The target is 6-carboxy-5,6,7,8-tetrahydropterin synthase from Lactobacillus: MEKGRGSYKIISFLNAFTTFRMGNHIGSRNANTFEITCYIQTTKNFVTFSELEDAVNNVVRSLTDKDLNMLPKFANKDFSVEILTEYLAVMINNELFVNGNRLVKIEVAQSPTKIFCLDFE

The starting binder is a nanobody, numbered sequentially along its chain: QVQLQESGGGLVQAGGSLRLSCAASGSIFSSDPTGWYRQAPGKEREFVAAILIDGDDKYADSVKGRFTISRDNAKNTVYLQMNSLKPEDTAVYYCAVDSLFSSGRIYWGQGTQVTVSS

Modelled complex:
Amino acid sequence: MEKGRGSYKIISFLNAFTTFRMGNHIGSRNANTFEITCYIQTTKNFVTFSELEDAVNNVVRSLTDKDLNMLPKFANKDFSVEILTEYLAVMINNELFVNGNRLVKIEVAQSPTKIFCLDFE
Amino acid sequence: QVQLQESGGGLVQAGGSLRLSCAASGSIFSSDPTGWYRQAPGKEREFVAAILIDGDDKYADSVKGRFTISRDNAKNTVYLQMNSLKPEDTAVYYCAVDSLFSSGRIYWGQGTQVTVSS
Repeated sequence: MEKGRGSYKIISFLNAFTTFRMGNHIGSRNANTFEITCYIQTTKNFVTFSELEDAVNNVVRSLTDKDLNMLPKFANKDFSVEILTEYLAVMINNELFVNGNRLVKIEVAQSPTKIFCLDFE
Repeated sequence: QVQLQESGGGLVQAGGSLRLSCAASGSIFSSDPTGWYRQAPGKEREFVAAILIDGDDKYADSVKGRFTISRDNAKNTVYLQMNSLKPEDTAVYYCAVDSLFSSGRIYWGQGTQVTVSS
């Protein structure tokens, strides 16, 4: 893999619900918009933004308008932006692999000032 | 750290078959996409086949129906069965794993030559 190659930046927005739980008590359902920023490198001489957007958005759409706390994939965990970010990273990178692309960094903003980042380089 | 070793390449007549193997020296997690790429002289490395996280096998359009990817978790080995080979399948075939959370990240095998004569 060549060093010094540029990265492609794809920004997507996940609209999803969260529901706070304390023991057996289920609190209010909250609407959220998470800003998801993906930094992607390719092994190809040419890549389109469309193929990168498709990889990111296939994963984002799978979570859109769902209650993240209620999904089976999060059922045995306390939901957090960290857990969401790890899940997104795994699933987006899985989508990128078949086109010779790879995720090198992901950022997930709970709000404009509260952002969790994973760097894979 | 994962090391990948391909085997099974060689010379074959058009219409013939070969089976490639990729043995891994470390753990391959189900969350790590694993597959095959190939590169012909003067061309870009291109995707051939992969086993993805949900168990959906993916294939390049040029090989669908002719190639089959499989995995033996007990042997930590991924296979590519190549049937009805054509001269345009001639290339160096590389096994690849993208281990997102491991040091080293992307692992490639050394490549194995497949040559299909007419």

Every structure and every change in binding described here is a computed prediction, and none has been confirmed by measurement.

## Mutant 1

Thr34→Ile/Gly35→Pro/Asp98→Thr in the binder is predicted to weaken binding greatly. In the starting design, Asp98 of CDR3 hydrogen-bonds to target Asn93 and rests against target Phe97, which the two CDR1 residues only graze. The mutant cannot be placed reliably, so its contacts are unknown. Proline may distort the strand at position 35, or threonine may miss the hydrogen bond.

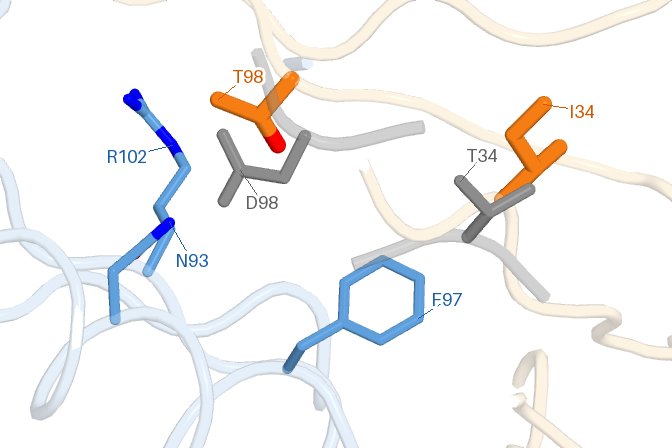
Asp98→Thr and Thr34→Ile laid onto the earlier pose near target Asn93 and Phe97, with old side chains gray, new ones orange and target residues blue. Dashes in these pictures mark polar contacts in a single prediction; the text follows the consensus of the predictions, so the two can differ.

## Mutant 2

With Thr34→Arg/Asp98→Glu/Arg105→Tyr installed, the binder is expected to be far inferior. Again no dependable pose emerges. Arg105 of CDR3 lies close to the like-charged target Arg102, but it also hydrogen-bonds to target Asn93 and the backbone of target Leu103. Changing it together with Asp98 puts both bonds to Asn93 at risk, which may outweigh any relief from repulsion.

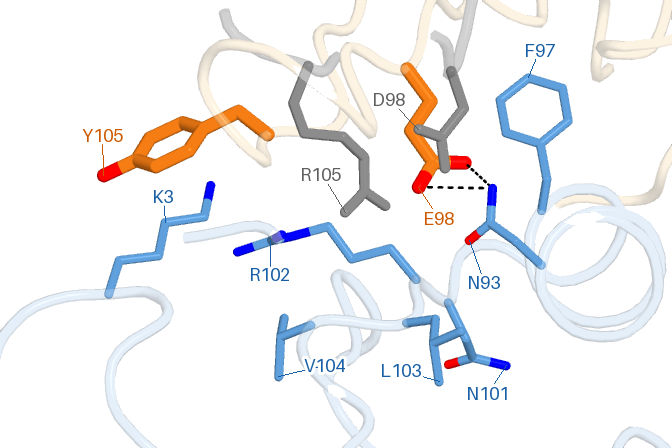
Asp98→Glu and Arg105→Tyr near target Asn93, Phe97, Arg102 and Leu103.

## Mutant 3

Set against the starting design, Gly55→Val/Phe101→Trp is predicted to be much better. In CDR2, valine meets target Met91 where glycine had no stable contact. In CDR3, Phe101 covered target Val90 and Phe120, and the larger tryptophan ring also reaches target Glu86, Ala89 and Leu118. Nearby, binder Arg105 gives up both its close approach to target Arg102 and its bond to target Leu103, while the backbone of binder Gly104 bonds to Arg102.

Both substitutions plausibly bury more nonpolar surface, though their shares cannot be separated. This becomes the best design so far.

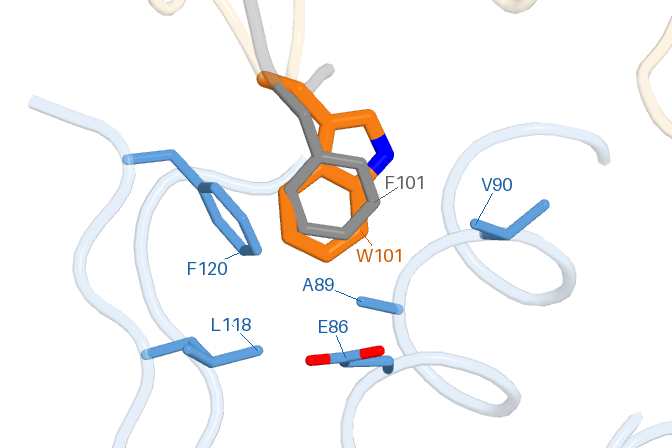
Phe101→Trp with target Glu86, Ala89, Val90, Leu118 and Phe120.

## Mutant 4

If the binder undergoes Asp54→Arg/Leu100→Lys/Ile106→Val, its complex is predicted to form less readily. Arg54 leans on target Met91, which aspartate only brushed, and Val106 keeps isoleucine's contact with target Arg102. Lys100 retains leucine's packing and adds hydrogen bonds to target Asn93 and the backbone of target Leu103. However, it brings a positive charge close to Arg102, into a site that held a nonpolar group, and that cost may exceed the gain. The mutant is dropped.

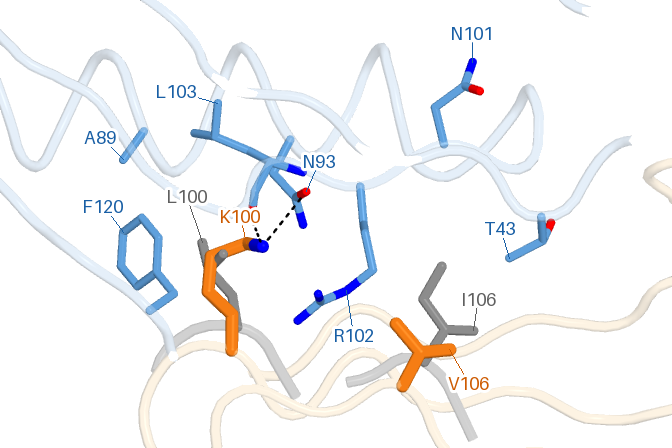
Leu100→Lys and Ile106→Val near target Asn93, Arg102, Leu103 and Phe120.

## Mutant 5

Val55→Ile/Asp98→Tyr appears detrimental to predicted binding and is not kept. Ile55 touches target Asn94 instead of Met91. Tyr98 lies against target Asn93, Phe97 and Arg102 and bonds to the backbone of target Leu103, but loses aspartate's hydrogen bond to Asn93. Binder Tyr37, in the framework, also loses its bond to the backbone of target Gly100. Broader packing seems not to repay these losses.

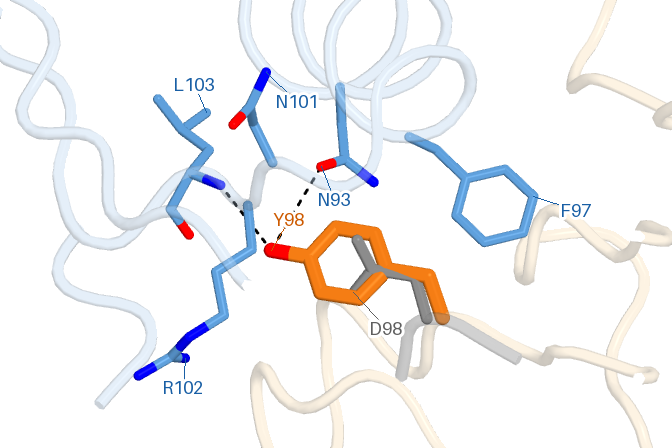
Asp98→Tyr among target Asn93, Phe97, Arg102 and Leu103.

## Mutant 6

Gly35→Arg/Ile53→Phe/Ile106→Leu yields a binder modelled to grip far less firmly than the best design so far. The binder shifts on the target. Ile53 sat against target Val90 with its backbone bonded to target Asn94, whereas Phe53 lies among target Phe74, Glu86 and Tyr87. Arg35 bonds to Asn94, but Leu106 leaves target Arg102, and binder Tyr37 loses both its bonds to the target backbone. Extra bulk at 35 or 53 may be incompatible with the original seating.

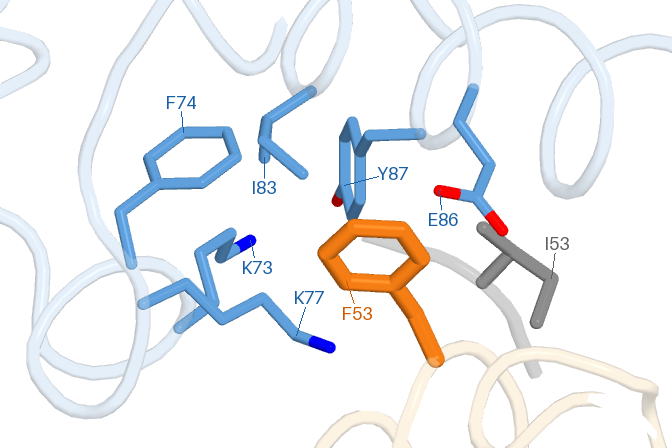
Ile53→Phe near target Phe74, Glu86 and Tyr87, with the old binder laid onto the new pose.

## Mutant 7

Phe29→Leu/Asp98→Gln/Gly104→Ser is predicted to strengthen binding. Position 29 in CDR1 has no lasting target contact either way. Gln98 preserves aspartate's bond to target Asn93 and its packing on target Phe97, without the charge. Gly104 offered only a backbone bond to target Arg102, while serine bonds to both Arg102 and the backbone of target Leu103. The backbone of binder Ser103 now bonds to Arg102 too, although binder Tyr37 loses its bond to target Gly100.

A small hydroxyl side chain plausibly suits this exposed target strand, but no substitution is tested alone. All three carry forward.

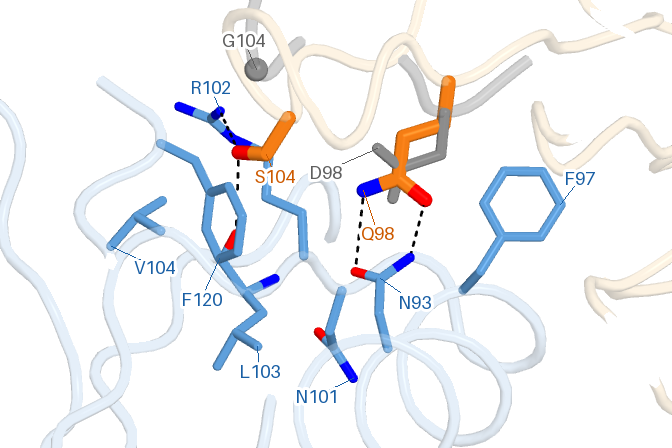
Asp98→Gln and Gly104→Ser with target Asn93, Phe97, Arg102 and Leu103.

## Mutant 8

With Asp56→Pro/Trp101→Phe installed, the binder is expected to be about equivalent. Position 56 in CDR2 stays clear of the target. Phe101 gives up target Glu86 and Leu118 but still covers target Val90 and Phe120. Unless proline offsets a loss, those two contacts may be the ones that matter, and tryptophan alone cannot be credited for the gain in mutant 3. Asp56 and Trp101 stay.

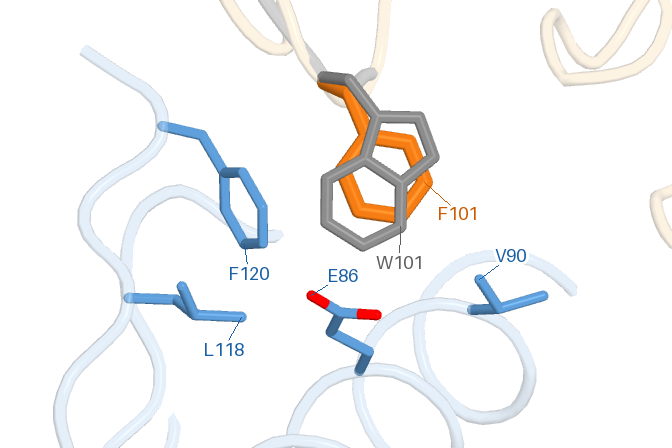
Trp101→Phe with target Glu86, Val90, Leu118 and Phe120.

## Mutant 9

Compared with the best design so far, Asp54→Glu/Lys58→Arg/Arg105→Lys is predicted to bind about equally. Glu54 forms a salt bridge with target Lys73. Arg58, in CDR2, keeps lysine's packing on target Val98 and adds a salt bridge to target Glu95. Position 105 only skims target Arg102 either way. Exposed salt bridges compete with water and often add little, which may be the case here. None of the three is adopted.

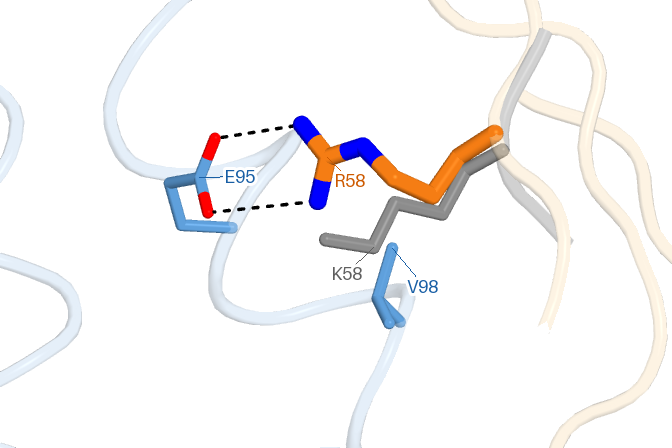
Lys58→Arg beside target Glu95 and Val98.

## Mutant 10

If the binder undergoes Leu52→Lys/Gln98→Glu/Ser103→Gly, its complex is expected to form much less readily. No pose can be trusted. Leu52 of CDR2 packed against target Asn94 and Val98, where a charged lysine probably fits poorly. Glycine could loosen the backbone that bonded to target Arg102 and Phe120. Glu98 appears in a second heavy loss, though charge alone is an unlikely cause, since aspartate was accommodated there.

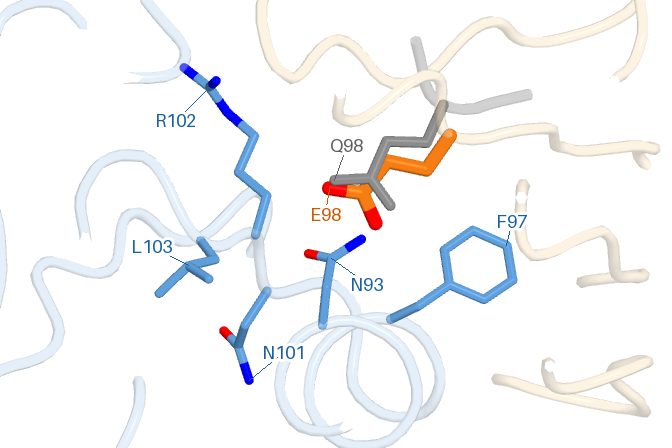
Gln98→Glu near target Asn93, Phe97 and Arg102.

## Mutant 11

Asp54→Ser/Ser102→Asn/Ser103→Thr appears detrimental to computed binding and is set aside. Position 54 still brushes target Met91, and position 102 still brushes target Phe120. Thr103 keeps serine's backbone bonds to target Arg102 and Phe120. The contacts do not explain this loss.

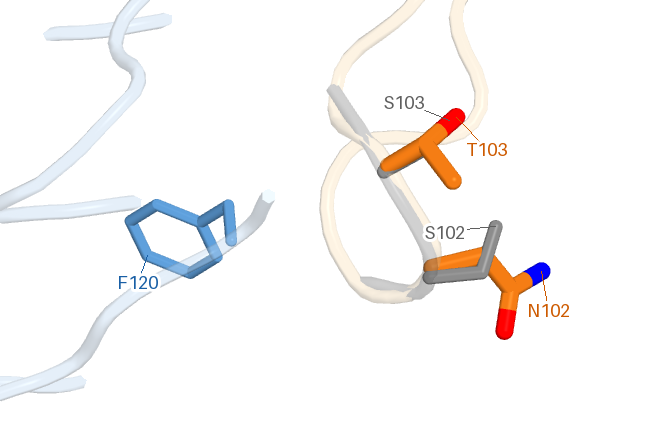
Ser103→Thr and Ser102→Asn beside target Phe120.

## Mutant 12

Thr34→Asp/Ser103→Asn yields a binder predicted to grip about as firmly as the best design so far, which is retained. Asp34, like threonine, hardly meets target Phe97. Asn103 keeps the backbone bond to target Arg102 but loses the one to target Phe120, suggesting that the latter is dispensable.

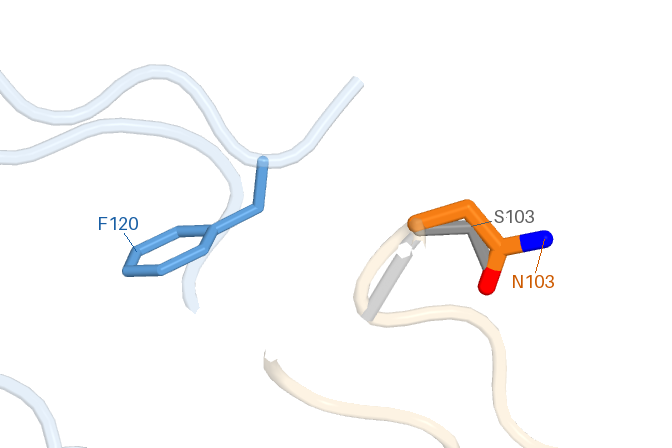
Ser103→Asn beside target Phe120.

## Mutant 13

Pro33→Ala/Leu52→Ser/Ala96→Tyr is predicted to weaken binding greatly, and the model finds no convincing placement. Pro33 of CDR1 and Ala96 of CDR3 both lay against target Phe97, with Leu52 on neighboring target Asn94 and Val98. Shrinking two of these side chains may leave gaps, while tyrosine may crowd the Phe97 ring from a position that held only a methyl group.

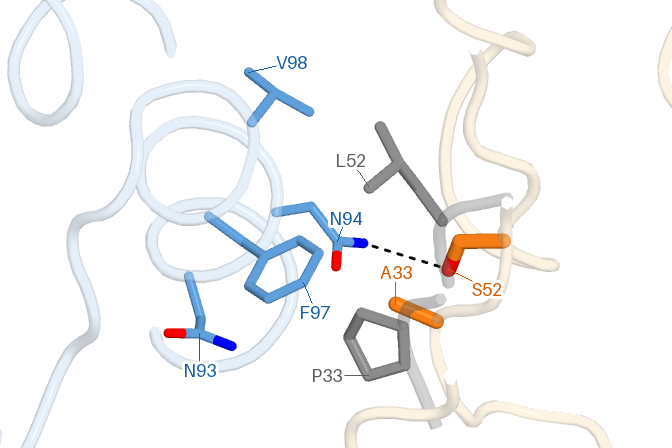
Leu52→Ser and Pro33→Ala near target Asn94, Phe97 and Val98.

## Mutant 14

With Ile53→Thr/Gln98→Met/Leu100→Thr installed, the binder is expected to be far inferior and is discarded. Thr53 keeps isoleucine's contacts with target Val90 and Asn94. Met98 packs against target Asn93, Phe97 and Arg102 but cannot replace glutamine's hydrogen bond to Asn93. The shorter Thr100 loses steady contact altogether. Both changes loosen the hold on Asn93, a plausible source of the loss.

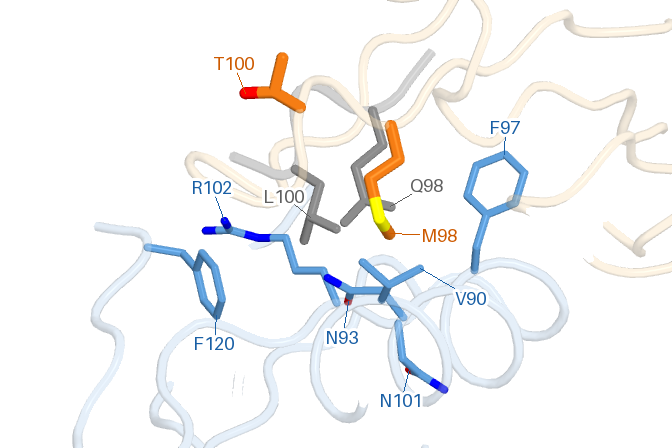
Gln98→Met and Leu100→Thr near target Val90, Asn93 and Phe97.

## Mutant 15

Relative to the best design so far, Pro33→Asn/Ile53→Leu/Lys58→Arg is predicted to be better. Asn33 keeps proline's contact with target Phe97 and adds a hydrogen bond to target Asn94. Leu53 preserves the packing on target Val90 and the backbone bond to Asn94. Arg58 again pairs with target Glu95, while binder Ala50 slips away from Phe97.

Since Arg58 brought no net gain in mutant 9, the new amide-to-amide bond is an attractive, though unproven, explanation. All three substitutions carry forward.

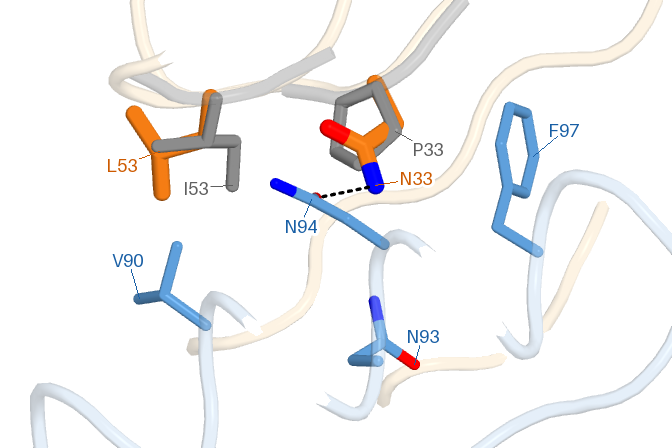
Ile53→Leu and Pro33→Asn with target Val90, Asn94 and Phe97.

## Mutant 16

If the binder undergoes Thr34→Leu/Ser103→Asp, its complex is predicted to form about as readily. Leu34 remains at the fringe of target Phe97, and Asp103 bonds to target Arg102 through its backbone, as serine did. Binder Ile106 picks up a contact with target Gly100. Neither new side chain engages the target much, which fits the outcome, and neither is kept.

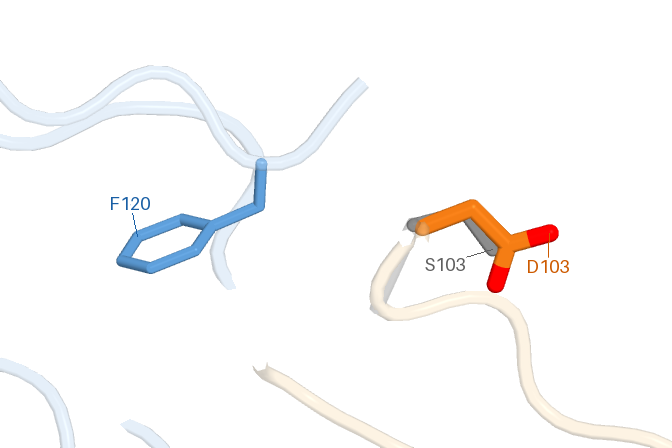
Ser103→Asp beside target Phe120.

## Mutant 17

Asn33→Asp/Leu100→Ile/Ser103→Lys appears detrimental to predicted binding and is rejected. Asp33 stays against target Phe97 but loses the bond to target Asn94, perhaps because aspartate lacks asparagine's hydrogen-bond donor. Ile100 keeps target Ala89, Asn93 and Phe120 but no longer reaches target Val90. Lys103 keeps the backbone bond to target Arg102 and adds one to Phe120, apparently too little to compensate.

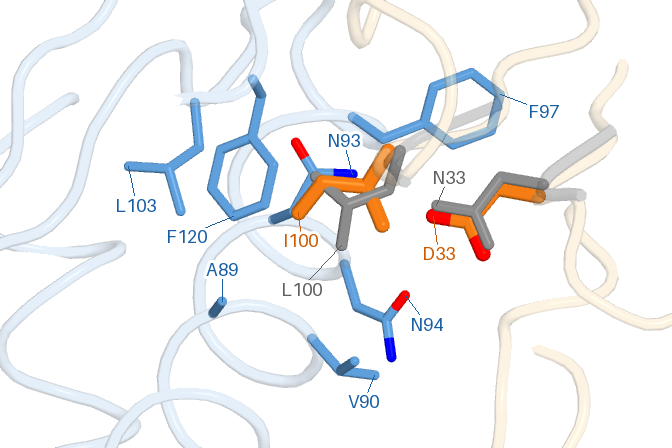
Leu100→Ile and Asn33→Asp near target Val90, Asn94, Phe97 and Phe120.

## The final design and what the target wants

The best design overall is mutant 15, which carries Phe29→Leu/Pro33→Asn/Ile53→Leu/Gly55→Val/Lys58→Arg/Asp98→Gln/Phe101→Trp/Gly104→Ser. It has a confidently modelled interface and is predicted to bind far better than the starting design.

Its sequence is: QVQLQESGGGLVQAGGSLRLSCAASGSILSSDNTGWYRQAPGKEREFVAAILLDVDDRYADSVKGRFTISRDNAKNTVYLQMNSLKPEDTAVYYCAVQSLWSSSRIYWGQGTQVTVSS

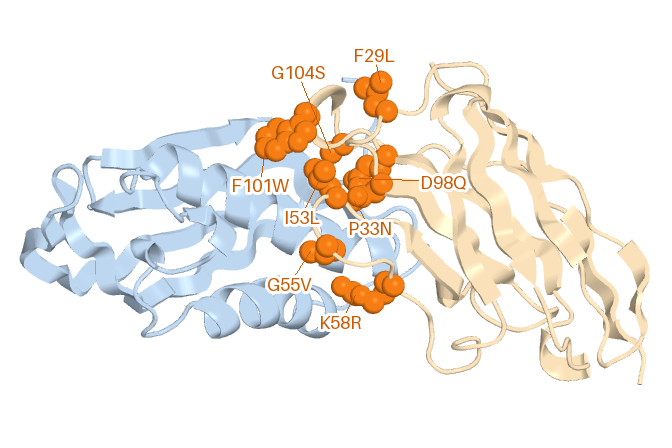
The whole final complex, with the target pale blue, the binder pale orange and side chains that differ from the start shown as orange spheres.

The predictions favor a binder that covers the target's helix from Glu86 to Val98 and bonds to the strand at Arg102 and Leu103. Because substitutions came in groups, preferences at single positions are inferences.

For packing, they favor binder leucine at 52 against target Phe97 and Val98, leucine or isoleucine at 53 against target Val90, and valine at 55 against target Met91. Leucine at 100 and an aromatic ring at 101 cover target Val90 and Phe120. Binder Tyr37, Phe47 and the small Ala96 complete the surface around target Phe97 and Val98.

For hydrogen bonding, they favor neutral polar groups: binder Asn33 for target Asn94, Gln98 for target Asn93, and Ser104 for the strand. Binder Arg58 suits target Glu95, although extra salt bridges do not reliably help. Binder positions 34 and 103 accept some variation.

The predictions argue against replacing binder Gly35, Leu52 or Leu100, against large side chains at 53 or 96, and against trading the bond from position 98 to target Asn93 for more packing.